# Shaping a nanobody against ribosomal protein uL18

The target is bacterial uL18, a protein of the large ribosomal subunit. The site combines two helical stretches, a neighboring strand and adjoining loops, with hydrophobic side chains set among charged ones.

Target sequence: MINSIERNKLRIKRHLRTRKKISGTSEIPRLYIFRSLKTIYANIVDDDKGATIASASISKKDSSSKLAELLLEKTIKLGISKVVFDKSGYKYHGRIKQFADSLRDKGLKF

Starting nanobody: EVQLVESGGGLVQPGGSLRLSCAASGFRIKGGLLSWVRQAPGKGLEWIGRINSEGTIYYNPSLKSLVTISRDNSKNTLYLQMNSLRAEDTATYYCATMGFDEETGILEVYWGQGTTVTVSS

Predicted complex (target, then binder):
């Protein structure tokens, strides 16, 4: 049997991970999280142009889900439908994991 | 299989009211992050408001007096009530939500097909 759904998911997964470095394009920009002392930033970059397209931030006192809400608003205003989340160079634990969990837990299931 | 289907658009007179619906499938609207957005002819996208996972509603300040967002979890449907409509409210109205595939790292905004509202005498 050709399990095309499972093979397609595995192919997509390998494609995104094996690039070593997550790179965005104008069509699918790159999202990365940057943490400062008191603030968490989400930045959307167009790596084809080397430009930051959008930025959102929250205080570290705020819920990580607030960052997801602000990001959705910005992506809508810019007409962006897909971004690739760049987790490279960051520990997946702590606030980055909380952000990813809030995205996963918002009632959408992949 | 995330799908959003807007309905309830049509022709309405200035000063009129209209309720738009956004029927969701493939996920539970309760706990979801959803937005209403509109696009007037020849214009860019304009954010109207959102409802977050806790049920808190935020509005675009310029539209706050004109719109009310609500949801019905039993029907898995988001609503946009619009009142005192003006010609400038003529637009295609969309609902949108966000999904995240942890394995691929892709965050995707899902859009409905839109429903058109025309405010004209």
């Amino acid at each position: 049997m050709i399990n095309s759904i499972e093979r397609n998911k595995l192919r997509i997964k390998r494609h995104l991970r094996t690039r070593k470095k997550i790179s965005g394009t104008s069509e699918i920009p790159r999202l990365y999280i940057f943490r400062s002392l008191k603030t968490i930033y989400a930045n959307i970059v167009d790596d084809d142009k080397g430009a930051t397209i959008a930025s959102a931030s929250i205080s570290k006192k705020d819920s990580s889900s607030k960052l997801a809400e602000l990001l959705l608003e910005k992506t809508i205003k810019l007409g962006i439908s897909k971004v690739v989340f760049d987790k490279s160079g960051y520990k997946y634990h702590g606030r980055i994991k909380q952000f990813a969990d809030s995205l996963r837990d918002k009632g959408l299931k992949f | 299989e995330v799908q959003l289907v807007e309905s309830g658009g049509g022709l309405v007179q200035p000063g009129g009211s209209l309720r738009l619906s956004c029927a969701a499938s493939g996920f539970r609207i309760k706990g979801g992050l959803l937005s209403w957005v509109r696009q007037a002819p020849g214009k860019g996208l304009e954010w109207i408001g959102r409802i977050n996972s806790e049920g808190t509603i935020y509005y675009n300040p310029s539209l706050k007096s004109l719109v009310t967002i609500s949801r019905d979890n039993s029907k898995n449907t988001l609503y946009l009530q619009m009142n005192s409509l003006r010609a400038e409210d003529t637009a295609t109205y969309y609902c949108a939500t966000m999904g995240f595939d942890e394995e691929t790292g892709i965050l995707e905004v899902y859009w409905g097909q839109g429903t058109t509202v025309t405010v004209s005498s």

All structures here are predicted, and every change in binding comes from a computational model's assessment of them, not from measurement. Numbering is sequential along each chain and follows no antibody scheme.

At the start, the binder's CDR3 makes backbone hydrogen bonds with target S81, V83 and F85 and covers target L72 and L103. CDR2 meets the acidic target residues E69 and E73, while the framework rests against target I76.

## CDR2 and the margins of the CDR3 contact

The first mutant, R28→Q with V109→N, scores about level with the start and is set aside. Binder position 28 grazes target G107 either way. Binder N109 keeps valine's backbone bond to target S81 but exchanges packing against target L72 for hydrogen bonds to T75 and the I80 backbone. The polar gains may offset the hydrophobic loss.

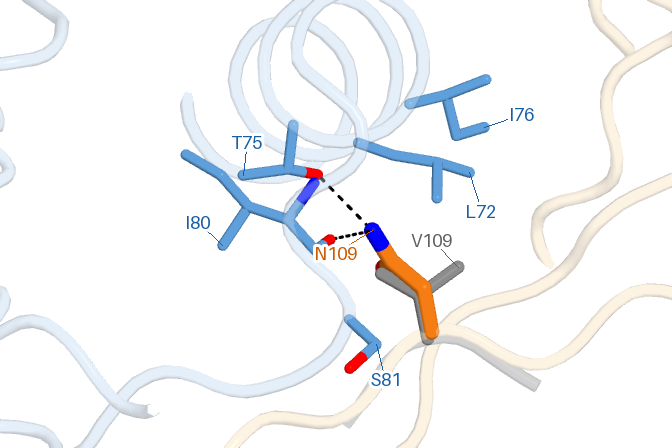
V109→N beside target L72, T75, I80 and S81, with the old side chain gray, the new one orange and target residues blue. Each close-up shows one of several predicted models, with close polar atoms joined by dashes; some don't hold up in repeat predictions, and the text doesn't count them.

With N52→F and Y58→P, the nanobody is predicted to bind worse. Binder N52 hydrogen-bonds to target E69, which binder Y58 only brushes. The mutant cannot be placed reliably, but phenylalanine's side chain cannot donate that bond, and proline may distort the backbone.

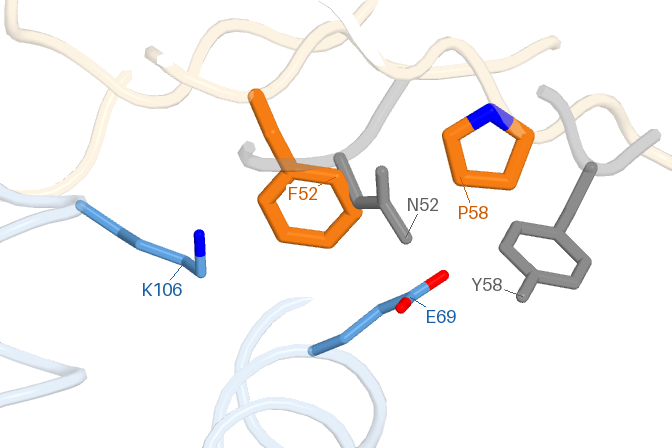
N52→F and Y58→P with target E69 and K106.

Together, G32→A and G99→R are predicted to strengthen binding, and both enter the running best. Binder G99 hardly reaches the target, whereas R99 lies against target R104 and D105 and hydrogen-bonds to the R104 backbone. Binder position 32 loses its backbone bond to target K106. Filling space beside this loop plausibly helps, though the two substitutions are not separated.

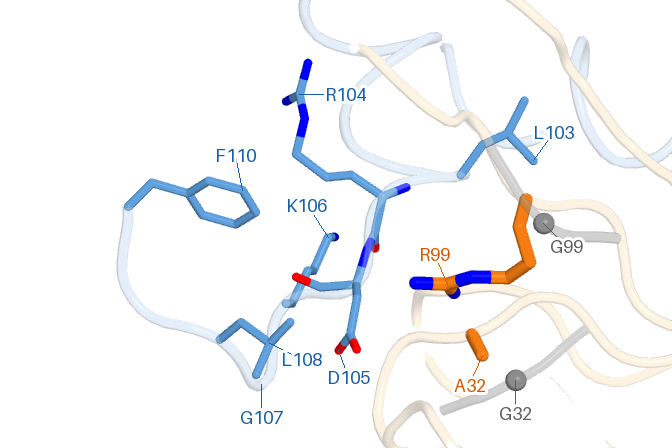
G32→A and G99→R near target R104, D105 and K106.

## CDR1, CDR2 and the acidic helix face

The mutant carrying F27→K and E54→H scores below the running best. Beforehand, binder F27 skims target D105 and binder E54 hydrogen-bonds to target S63. Losing that bond could be the cost, but there is no dependable mutant structure to confirm it.

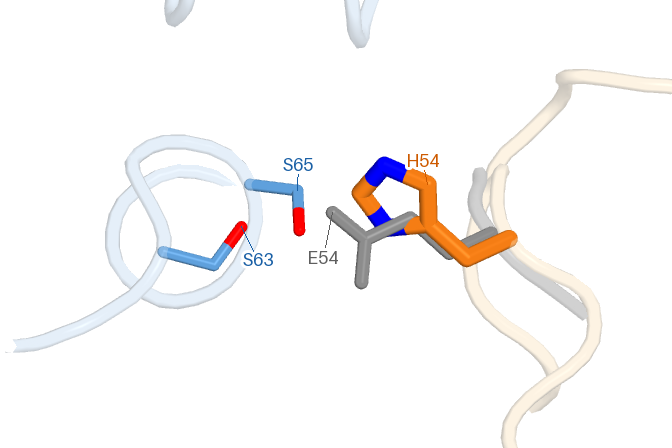
E54→H laid onto the earlier pose, near target S63 and S65.

On its own, L33→R is predicted to diminish binding sharply. Binder L33 nestles against target A68, E69 and L72. The new arrangement is uncertain, but a long, charged side chain probably fits this largely nonpolar spot poorly, even with a glutamate nearby.

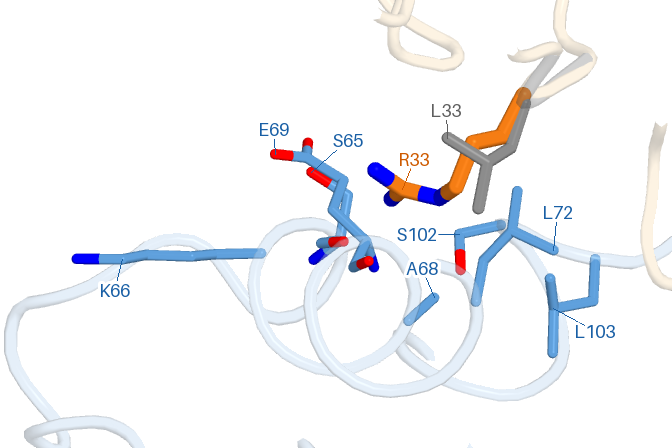
L33→R laid onto the earlier pose, among target A68, E69 and L72.

Combining R28→S with R50→Y gives a mutant predicted to bind far more weakly. Binder R28 has only a glancing contact with target D105, but binder R50 forms salt bridges with target E69 and E73. No trustworthy pose emerges, although tyrosine's inability to pair those charges is a likely factor.

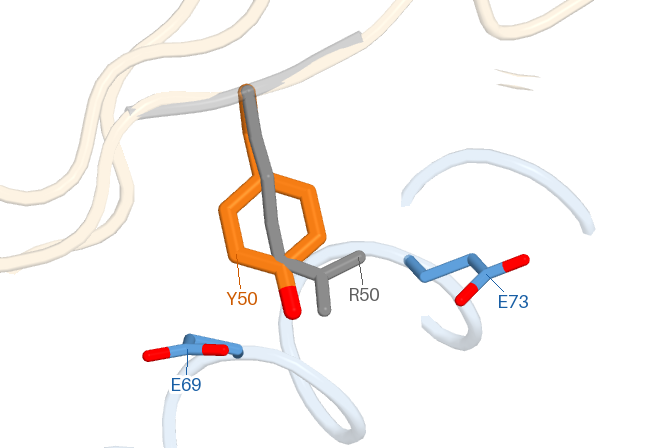
R50→Y laid onto the earlier pose, facing target E69 and E73.

Paired instead with Y58→K, R28→S scores below the running best. Binder R28 and Y58 are marginal to the interface, near target D105 and E69 respectively. The mutant's placement is unresolved, and the contacts do not explain the decline.

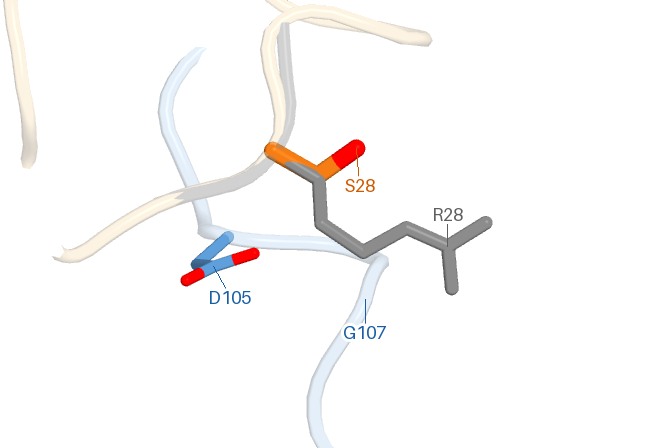
R28→S laid onto the earlier pose, near target D105 and G107.

Y58→E with R99→L is predicted to boost binding, and both are carried forward. Binder L99 still leans on target R104, without arginine's hydrogen bond, while binder R28 and K30 gain backbone-mediated bonds to that residue. Removing a positive charge beside target R104 may help. Binder E58, however, brings a like charge close to target E69, so it offers no obvious benefit.

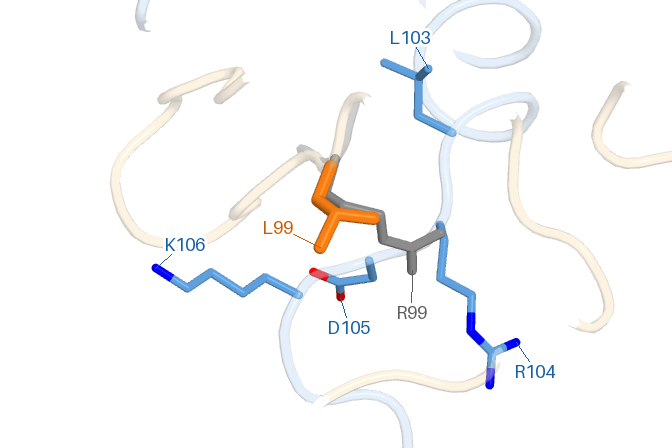
R99→L beside target L103, R104, D105 and K106.

## CDR3 between the helices and the strand

M98→F scores far below the new running best. Binder M98 reaches among target L71, L72 and L103. The mutant has no reliable pose, but a flexible methionine may follow the contours of these leucines in a way that a rigid ring cannot.

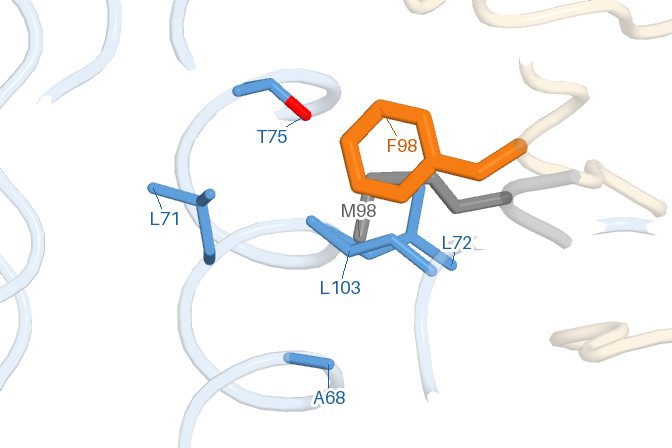
M98→F among target L71, L72 and L103.

The pair F100→Q and Y110→E is predicted to weaken binding greatly. Binder F100 sits against target F85, A100 and L103, and binder Y110 hydrogen-bonds to target K106. The new contacts cannot be established, though glutamine would be a poor match for that hydrophobic patch.

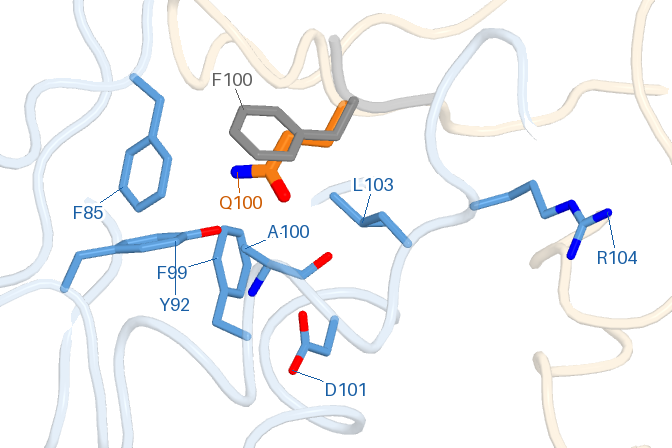
F100→Q laid onto the earlier pose, near target F85, A100 and L103.

At the same positions, F100→K and Y110→D give a mutant predicted to bind much worse, again without a settled structure. Lysine would bring a charge toward target F85 and L103, and the short aspartate may miss target K106. Either substitution could contribute.

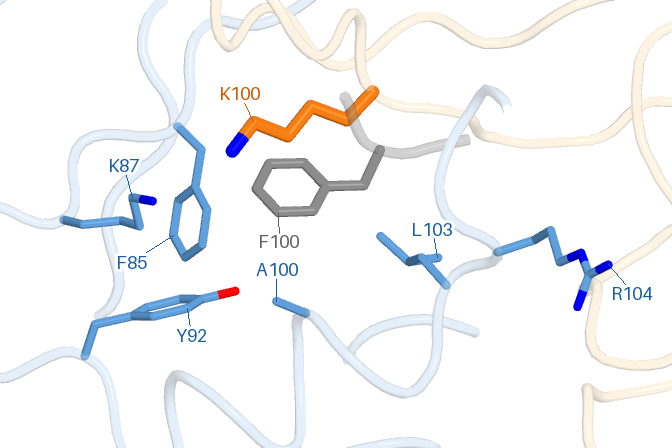
F100→K laid onto the earlier pose, near target F85, K87 and L103.

With L107→I alone, the nanobody is predicted to bind more tightly and becomes the running best. Binder position 107 keeps its backbone bond to target V83 and its packing with V83, F99 and L103, but trades target L31 for F85. Isoleucine branches close to the backbone and favors extended conformations, which may suit a residue paired with a strand.

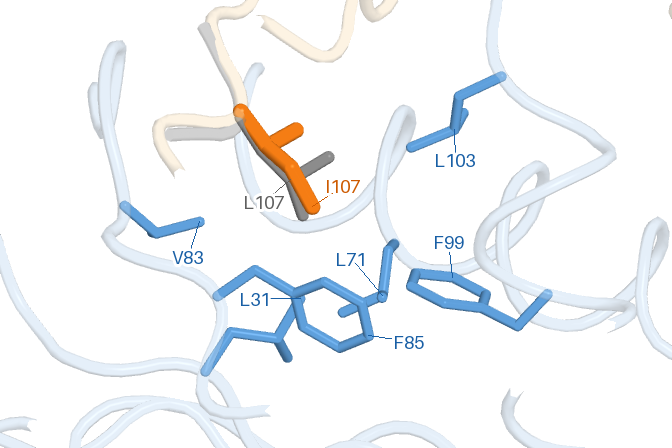
L107→I among target L31, V83, F85, F99 and L103.

Restoring two starting residues, L99→G and I107→L, is predicted to weaken binding severely. The mutant's geometry is unclear, but glycine has no side chain to lay against target R104, and leucine would presumably give up the contact with target F85.

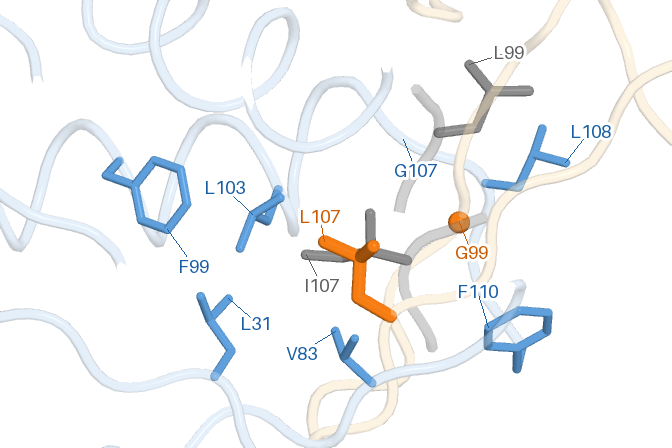
L99→G and I107→L with target V83, F99, L103 and L108.

The mutant with F100→H and I106→F scores far below the running best. Binder H100 retains target F85 and L103 but loses the K87 contact and the backbone bonds to R104 and K106. Binder F106 adds target I28 to its neighbors K82 and V84, while binder I107 loses target F99. Histidine's polarity or the bulk at 106 may unsettle CDR3.

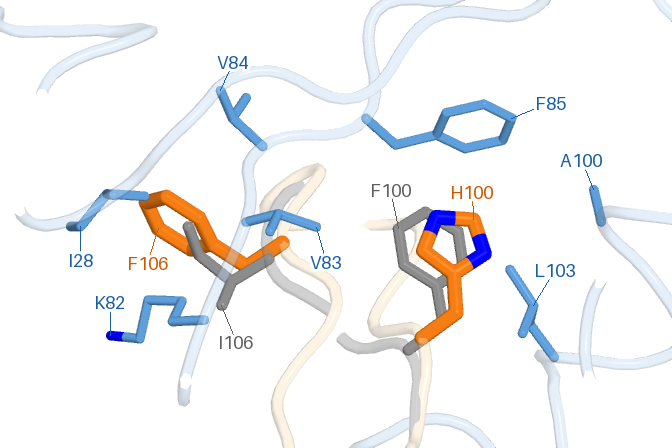
F100→H and I106→F with target I28, K82, V84, F85 and L103.

By itself, L99→G is predicted to diminish binding greatly. Packing against target R104 disappears, the nanobody shifts, and binder L33 parts from target A68 and E69. A side chain at binder position 99 therefore seems to steady the wider interface, perhaps also by limiting the loop's flexibility.

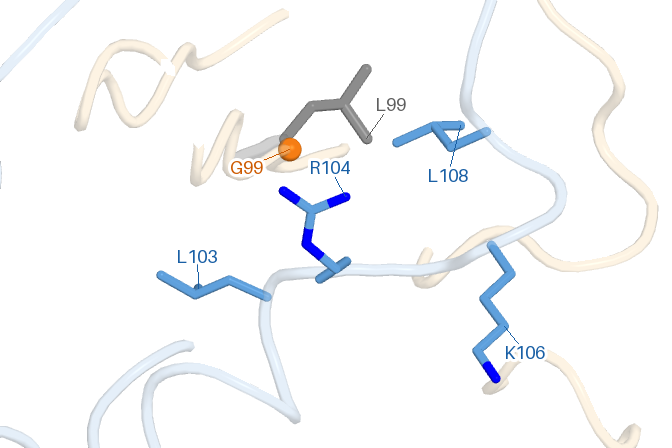
L99→G near target L103, R104, K106 and L108.

## The CDR2 rim and the hydrophobic center

E58→Y together with M98→F yields a mutant predicted to bind far worse. Binder Y58 removes the like charge near target E69 but makes no stable contact. Binder F98 keeps target L72 while losing L71 and L103, again suggesting a poorly fitting ring.

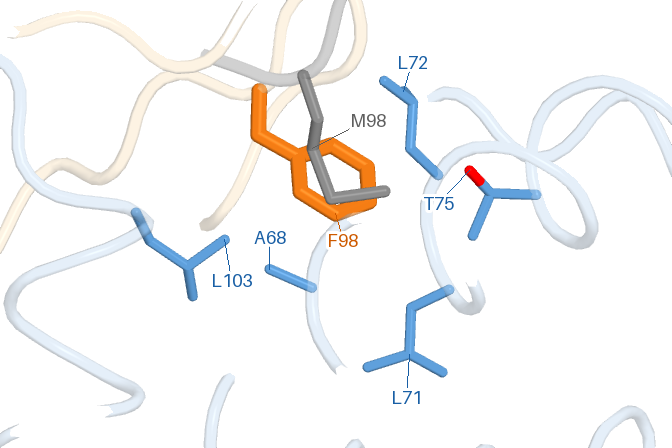
M98→F beside target L71, L72, T75 and L103.

The combination of S53→Q and I107→M scores below the running best. Binder Q53 adds hydrogen bonds to target S102, which serine only rests against, and reaches target S65. Binder M107 keeps isoleucine's partners and adds target L31. These gains do not explain the decline, though ordering longer, flexible side chains may carry a cost.

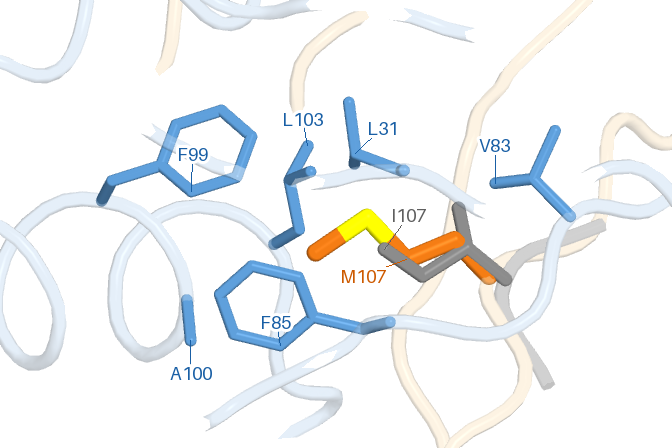
I107→M among target L31, V83, F85, F99 and L103.

Tested alone with binder I107 in place, M98→F is predicted to weaken binding substantially. The ring still touches target L71, L72 and L103, but binder S53 loses target S102 and binder I107 loses target F99. Phenylalanine may hold its local contacts at the expense of the surrounding fit.

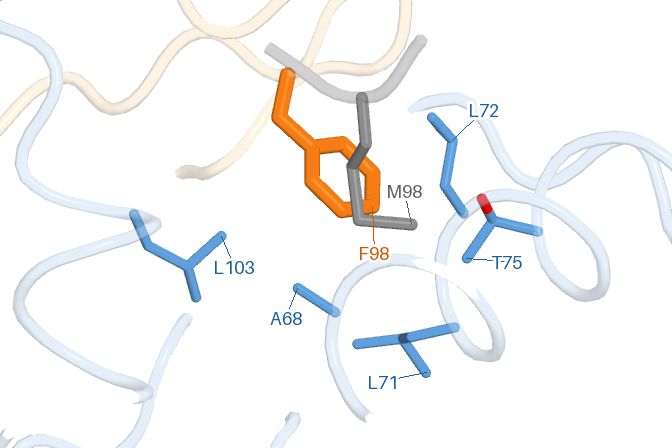
M98→F with target A68, L71, L72 and L103.

The single substitution E58→Y leaves predicted binding essentially unchanged, so the running best keeps E58. Tyrosine replaces the like-charge approach to target E69 with a faint contact. This suggests that R99→L, rather than Y58→E, accounts for their earlier joint gain.

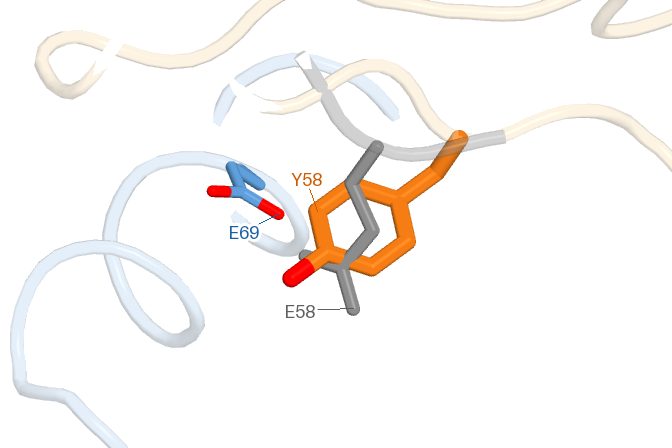
E58→Y beside target E69.

## The interface as a whole

The overall best design carries G32→A, Y58→E, G99→L and L107→I. It is predicted to bind far better than the start, with moderate confidence in the modelled interface.

Final nanobody: EVQLVESGGGLVQPGGSLRLSCAASGFRIKGALLSWVRQAPGKGLEWIGRINSEGTIEYNPSLKSLVTISRDNSKNTLYLQMNSLRAEDTATYYCATMLFDEETGIIEVYWGQGTTVTVSS

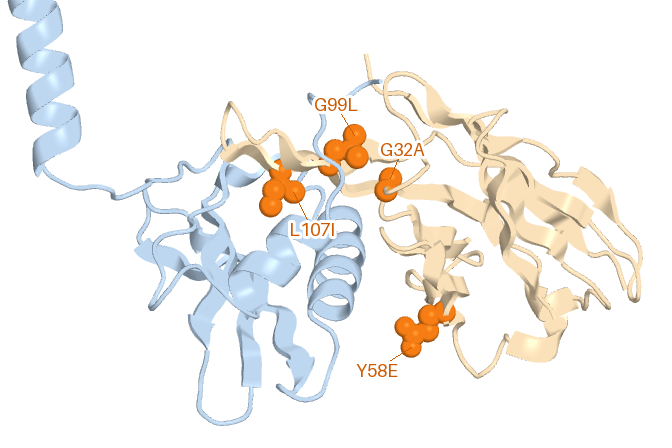
The final complex, with the target pale blue, the binder pale orange and side chains that differ from the start as orange spheres.

The predictions favor a CDR3 that pairs its backbone with target S81, V83 and F85 and supplies well-shaped hydrophobic side chains around target L103. On the binder, that means flexible methionine at 98, leucine at 99 against target R104, and isoleucine at 107. Phenylalanine at 100 also appears important, although it is only ever replaced alongside another residue.

Against the target helix bearing A68 and E69, the predictions favor nonpolar L33 on the binder and, on paired evidence, positively charged R50. Binder position 58 accepts either glutamate or tyrosine.

The binder substitutions to avoid are arginine at 33, phenylalanine at 98, glycine at 99 and probably polar or charged residues at 100. Extra bulk or extra hydrogen bonds do not reliably improve predicted binding, and the shape of the side chains at the hydrophobic center seems to matter more.